Scientist: How does a small binder grip an exposed strand edge, where open backbone groups and greasy side chains lie among charged and polar loops? That is the problem posed by this FHA domain-containing protein from Oceanispirochaeta.

Target: MQKTKWFLEGLIKGDSRWNIPIDKGETQIGRSTECDLILQAPSVSRIHGIIKIFADGVYLKDLGSRNGTYINGVRIVDEKKLSINDIIRFGELEFCLRELEEEDEKTQIDMEKQQETDFIRLYGLSSREEEVLYLLIKGLKTKEIARRLFISQGTAKNHVLSIYTKTDCHSRIEIARKYQDF

Starting 73-residue minibinder: SRSLEELIESGELDPENFSEFVRRIRSGEPFEVIDPELGLVAATDRSGRRRYQLLPPEAAEEILRLVEERRRQ

Co-folded model of the target and the binder:
């Protein structure tokens, strides 16, 4: 019985077209062919880092890499707990931690609503923008947001652009990070 | 696009790693080129363990060629 499935989404220009599942308790990352995720880039060490999944969350540890392991631009020196939408960098390669949308969303709703309310008030988001923000933070693309809210893709895109303007963000990753740090 | 020799000389491709991929392909290990333009490749070993590799696109294209060559033999 699985509750949460985690993915690393590669950050590429335009749309992300691939997600690398983290389907084991440990995922070793590096240039070595013995790793679970093999990154063939000069800036990545042979044994660079490891992602561990525990009952209380997902953790990232640098394994003595030459060029470092980073969370949201900050080099880590100790094992760190990851948050959804964190930007993880191994050398020069960046990934975003994603969660599958499934089961057991109910117990978290009250905490998320309070955070959304405070964030909405601070940046002056409209009620429609609030609905869009919620889905945007959960990682839905504009097309999926439009479908969920029964609006056109153009209307959803305009709301997303309005959110970016009001919060001084330029990407979904940036708004997710800002929300997370709130 | 650049040759494999150029990638090795620039340090973008580890020749021993690539030789190991070639050996695994020729021994029958299933390799799938998921996205040749991004260089994303997956391999599945005998135990069913799936590993993902992100390679230079030119190396991924060579892997695709080897996989197809093996299938024809």
């Amino acid at each position: 019985m699985q509750k949460t499935k985690w993915f690393l989404e590669g950050l590429i220009k335009g749309d992300s077209r691939w997600n690398i599942p983290i389907d084991k308790g440990e995922t070793q990352i590096g240039r070595s062919t013995e790793c679970d995720l093999i990154l063939q880039a000069p800036s990545v060490s042979r044994i660079h880092g490891i992602i561990k999944i525990f009952a209380d969350g997902v953790y990232l540890k640098d394994l003595g890499s030459r060029n470092g392991t980073y969370i949201n631009g900050v080099r880590i020196v100790d094992e760190k707990k990851l948050s959804i939408n964190d930007i993880i960098r191994f050398g020069e390669l960046e990934f975003c931690l994603r969660e599958l949308e499934e089961e057991d969303e109910k117990t978290q709703i009250d905490m998320e609503k309070q955070q959304e309310t405070d964030f909405i008030r601070l940046y002056g988001l409209s009620s429609r923008e609030e609905e869009v923000l919620y889905l945007l933070i959960k990682g839905l693309k504009t097309k999926e947001i439009a479908r969920r809210l029964f609006i056109s893709q153009g209307t959803a895109k305009n709301h997303v652009l309005s959110i970016y303007t009001k919060t001084d963000c330029h990407s979904r990753i940036e708004i997710a990070r800002k929300y997370q740090d709130f | 696009s650049r040759s494999l020799e150029e990638l090795i000389e620039s340090g973008e491709l580890d020749p021993e790693n690539f030789s190991e991929f070639v050996r695994r392909i020729r021994s029958g290990e299933p390799f799938e080129v998921i996205d040749p333009e991004l260089g994303l490749v997956a391999a599945t070993d005998r135990s069913g363990r799936r590993r993902y590799q992100l390679l230079p696109p030119e190396a991924a294209e060579e892997i695709l060629r080897l996989v197809e060559e093996r299938r024809r033999q």

Colleague: Every structure and outcome here is computed, with no binding measured. The binder's third strand pairs with the target's backbone at D36, I38 and Q40. Its second helix lies against target T33, while its L38 and L40 touch target W18. Each mutant is compared with the template, the best design so far.

Scientist: Should R51E go into affinity maturation?

Colleague: No; it is predicted to undermine binding severely. Binder R51, on the third strand, hydrogen-bonds to the backbone of target C35 and rests against C35 and D36. The mutant has no reliable placement. Glutamate cannot donate that bond, and its charge probably repels D36.

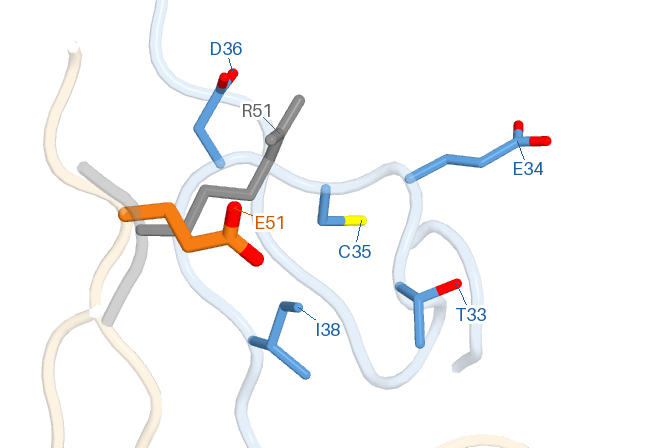
R51E near target C35 and D36, with the old side chain gray, the new one orange and target residues blue. Throughout, dashed lines are the polar contacts of just the one model drawn; some don't hold up in repeat predictions, and the text doesn't count them.

Scientist: Does R51F improve recognition?

Colleague: No, predicted recognition worsens, again without a trustworthy pose. Phenylalanine offers bulk but neither charge nor a side-chain hydrogen bond, which seems a poor match for this acidic loop.

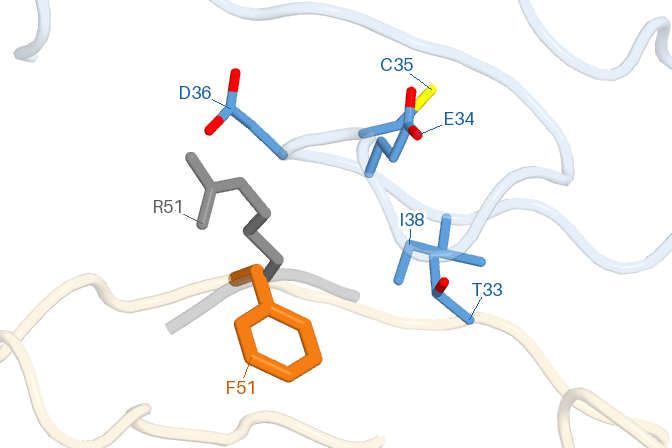
R51F beside target residues T33 to D36 and I38.

Scientist: After E20K+Y52M, does binding go down?

Colleague: Yes, predicted binding falls steeply. Binder E20, on the second helix, hydrogen-bonds to target T33. Binder Y52 covers target I20 and P21 while its backbone pairs with D36 and I38. The mutant's pose is uncertain. Losing the ring or reversing the charge could be responsible, and the pair doesn't separate them.

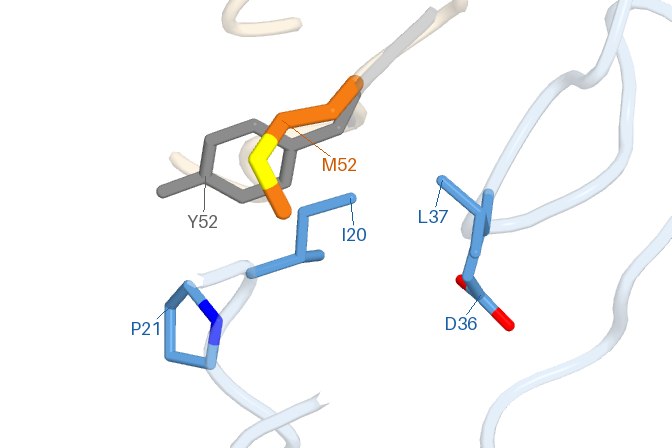
Y52M overlaid on the template's pose, with target I20, P21, D36 and L37.

Scientist: True or false: L40A costs some binding.

Colleague: True, in the prediction. Binder L40 reaches from the second strand to target W18 and I20. The mutant finds no dependable position, plausibly because alanine is too short to cover that hydrophobic patch.

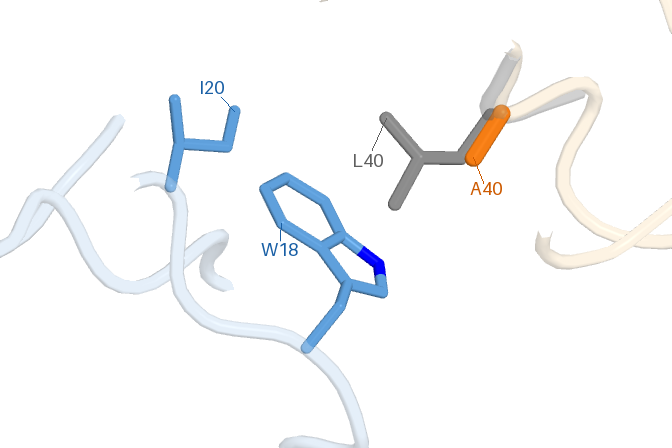
L40A overlaid on the template's pose, with target W18 and I20.

Scientist: Would R51K tighten or loosen the grip?

Colleague: Likely neither, according to the model. Lysine loses the contacts with target C35 but still lies against D36. Taken with glutamate and phenylalanine, this suggests that positive charge matters more than that particular hydrogen bond. The template keeps arginine.

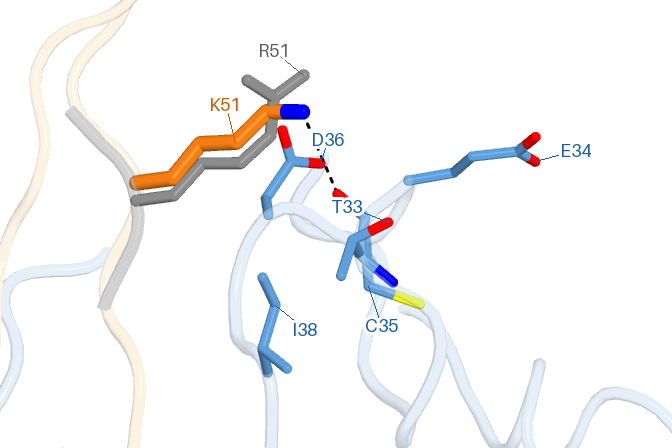
R51K beside target residues T33 to D36 and I38.

Scientist: Is binding diminished in E12Y+L55A?

Colleague: Yes, predicted binding is greatly diminished. Both are binder loop residues: E12 only grazes target Q40, whereas L55 rests against it. No convincing pose emerges. Shortening the leucine may remove useful packing, but the added tyrosine could also interfere.

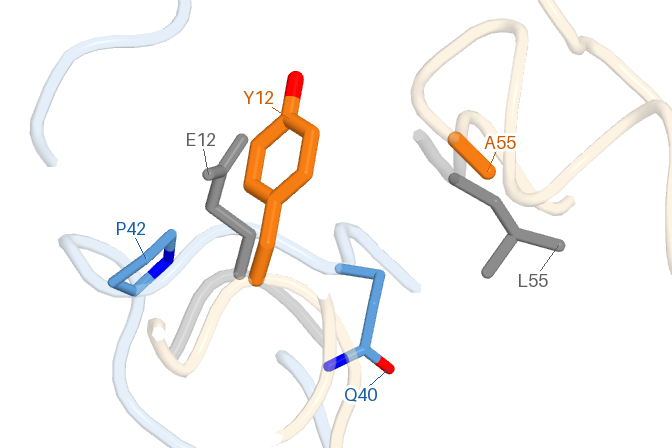
E12Y+L55A overlaid on the template's pose, with target Q40 and P42.

Scientist: Is L55R worth taking into maturation?

Colleague: No; it is expected to weaken binding sharply. Here the leucine against target Q40 changes alone, and the complex becomes uncertain. Although glutamine is polar, it seems to favor leucine's nonpolar surface over a long, charged neighbor.

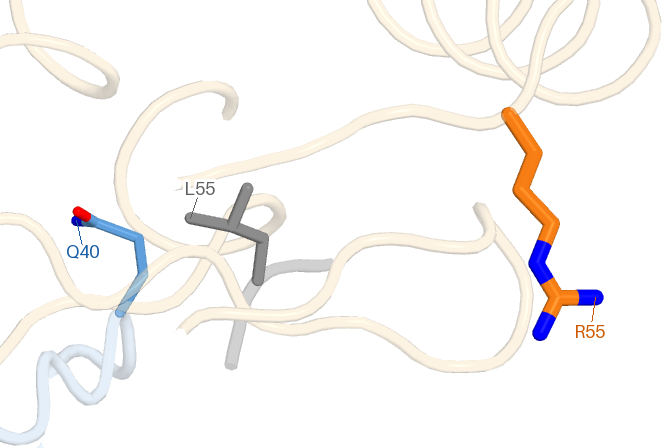
L55R overlaid on the template's pose, with target Q40.

Scientist: Does D35N help the binder recognize the target?

Colleague: Yes, predicted recognition improves, and this becomes the template. Binder position 35, on the first strand, has no lasting target contact before or after. Removing a negative charge might help the fold or the approach to an acidic site, but the contacts don't explain the gain.

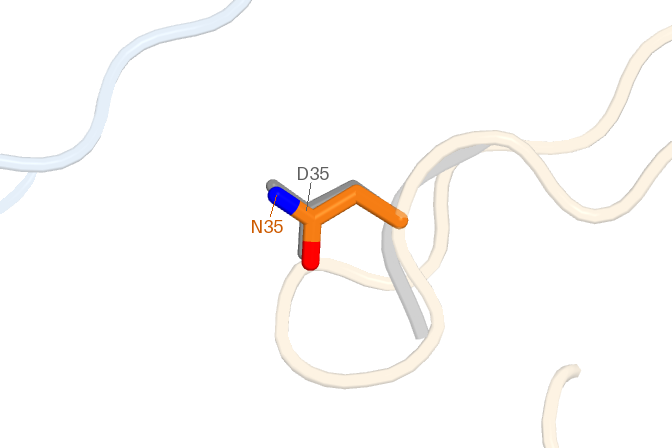
D35N with the old binder overlaid on the new pose and no target residue near enough to draw.

Scientist: With R51F on this new template, does binding drop?

Colleague: Yes, it drops in the model. This time there is a pose to read: phenylalanine still touches target D36 but loses the bond to the C35 backbone. Since lysine loses that bond harmlessly, the missing charge is the likelier cause.

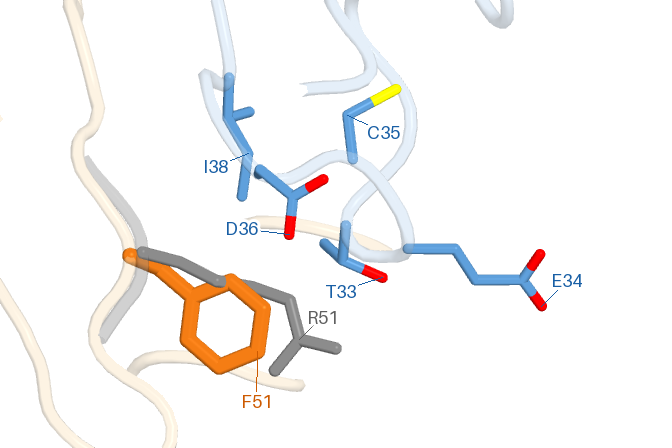
R51F on the D35N template, beside target T33 to D36 and I38.

Scientist: True or false: I8F+A42R sacrifices binding.

Colleague: False; it gains predicted binding, and both edits join D35N in the template. Binder position 8 is on the first helix and 42 on the second strand. Neither holds a steady target contact before or after, so the effect may be indirect, and neither edit can take the credit alone.

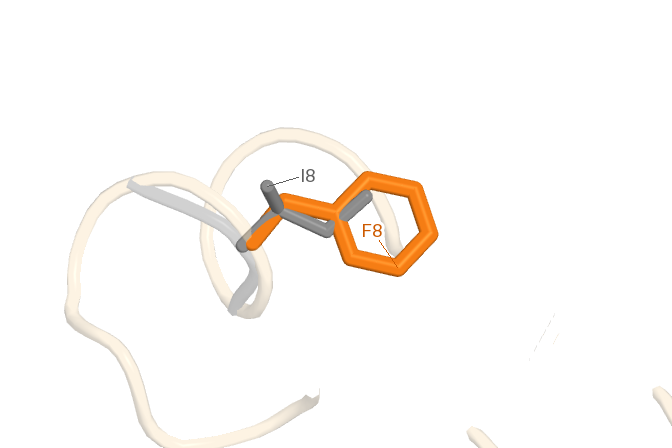
I8F with the old binder overlaid on the new pose and no target residue near enough to draw.

Scientist: Does E12K+L55V make the grip tighter or looser?

Colleague: Much looser, the prediction says. Binder E12 brushes target Q40 and P42, and L55 leans on Q40; the mutant cannot be placed reliably. Valine is nonpolar but shorter, so leucine's reach may matter, though the charge reversal at 12 clouds that reading.

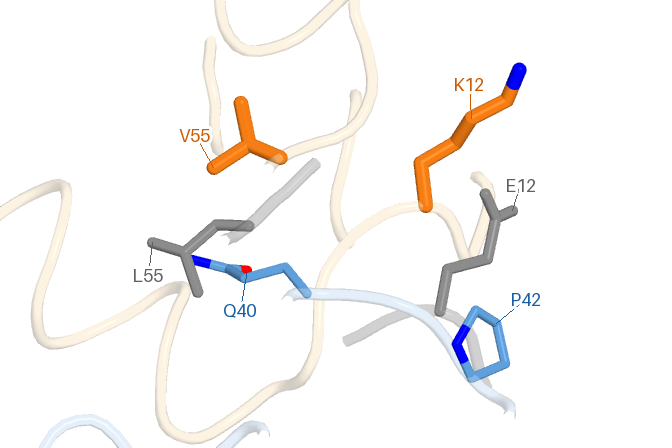
E12K+L55V near target Q40 and P42.

Scientist: Does N17E diminish binding?

Colleague: Yes, the computed loss is large. Binder N17, on the second helix, hydrogen-bonds to the backbone of target R31 and touches T33. Glutamate instead touches target S32 and T33, bonds to the T33 backbone and forms a salt bridge with R46. Those additions apparently cannot replace the R31 bond: asparagine can donate to a backbone carbonyl, while glutamate can only accept.

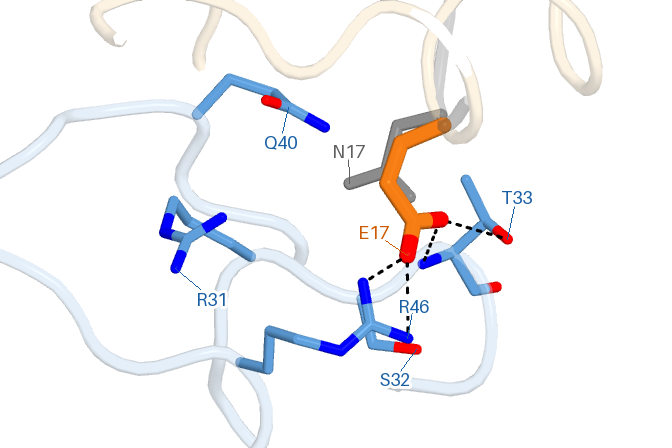
N17E with the old binder overlaid on the new pose, among target R31, S32, T33, Q40 and R46.

Scientist: Should R72H go forward into maturation?

Colleague: It is optional; predicted binding is about the same. Binder position 72 ends the third helix, and neither side chain settles against the target, which probably explains the indifference. The template stays.

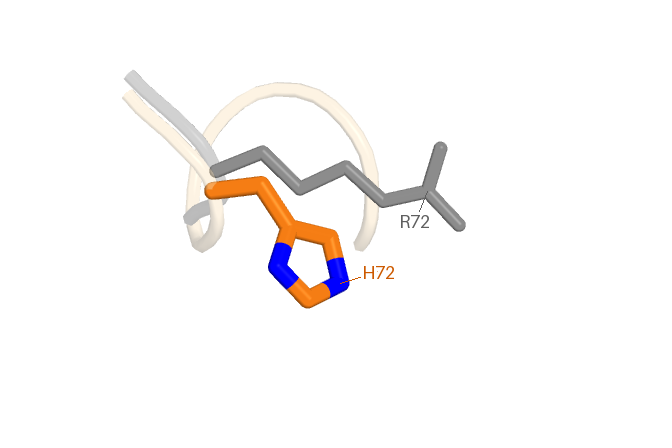
R72H with the old binder overlaid on the new pose and no target residue near enough to draw.

Scientist: Is recognition better with I34K?

Colleague: No; modelled recognition is essentially unchanged, so the template stays. Neither residue at this first-strand position keeps contact with the target. Elsewhere, binder E32 now touches target Q114, binder R42 forms a salt bridge with target D118, and binder T44 meets target F182. These contacts beyond the main site bring no evident benefit.

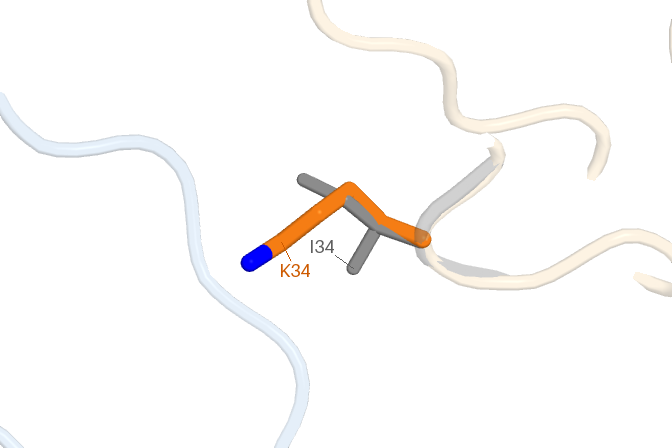
I34K with the old binder overlaid on the new pose and no target residue near enough to draw.

Scientist: Does binding fall after F21T+R72W?

Colleague: Yes, it is predicted to fall. Binder F21, on the second helix, sits against target T33, which the smaller threonine hardly reaches. The binder shifts, and its Q53 gains packing and a hydrogen bond with target Q40. Position 72 still has no stable contact, so losing the ring at 21 is the likelier cause, though it isn't isolated.

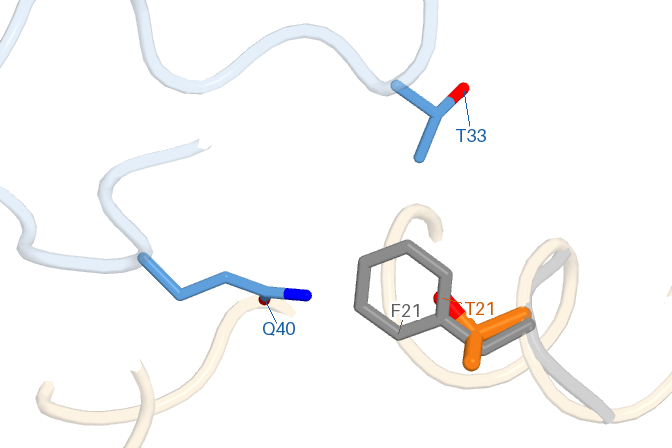
F21T with the old binder overlaid on the new pose, near target T33 and Q40.

Scientist: True or false: Q53V gives up some binding.

Colleague: False; predicted binding rises greatly, making this the template. Binder position 53, in the pairing strand, lies against target I38 before and after, and binder R51 now touches I38 too. Valine probably suits that hydrophobic neighbor better than glutamine does, and its branched side chain favors strand geometry.

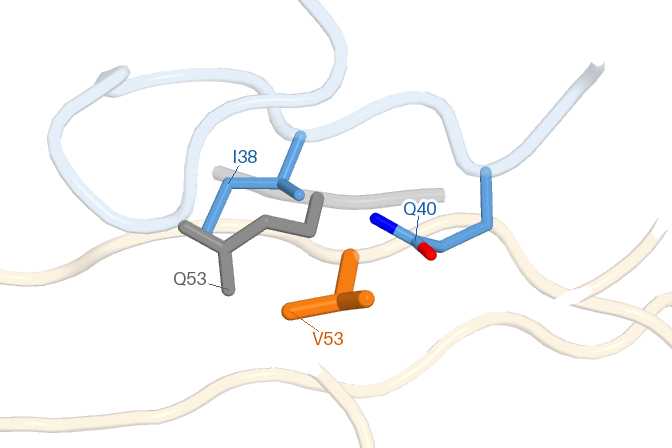
Q53V beside target I38 and Q40.

Scientist: Which design comes out best overall?

Colleague: The one carrying I8F+D35N+A42R+Q53V. Its predicted binding is far better than the start's, and its interface is modelled with confidence.

Final sequence: SRSLEELFESGELDPENFSEFVRRIRSGEPFEVINPELGLVRATDRSGRRRYVLLPPEAAEEILRLVEERRRQ

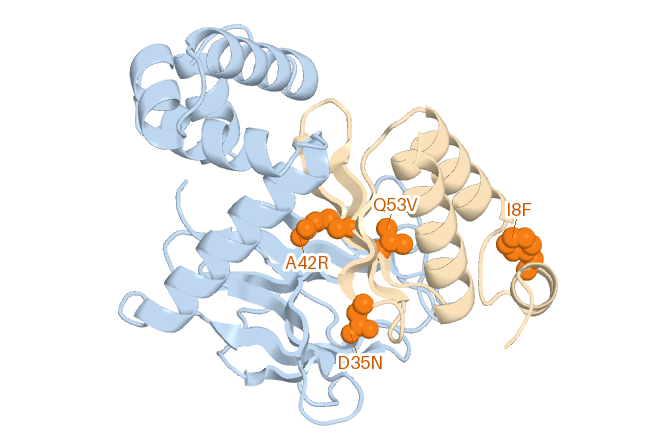
The final complex, with the target pale blue, the binder pale orange and the changed side chains as orange spheres.

Scientist: So what does this target want from a binder?

Colleague: The predictions favor a strand whose backbone, at binder Y52 and L54, pairs with target D36, I38 and Q40. Along it, they favor arginine or lysine at 51 beside target D36, valine at 53 against target I38, and leucine at 55 against target Q40. Binder L40 should stay large enough to cover target W18 and I20, and N17 should keep its bond to the target's R31 backbone.

Aromatic rings at binder 21 and 52 look worth keeping, although each changes only alongside another edit. Binder D14 and R49 retain salt bridges with target R31 and D36, but go untested. Away from the interface, D35N and the pair I8F+A42R are favored for unclear reasons.

The predictions argue against glutamate at binder 17 or 51, phenylalanine at 51, arginine at 55, and shortening the leucine at 40 or, less certainly, at 55. New contacts alone are no sign of a better design.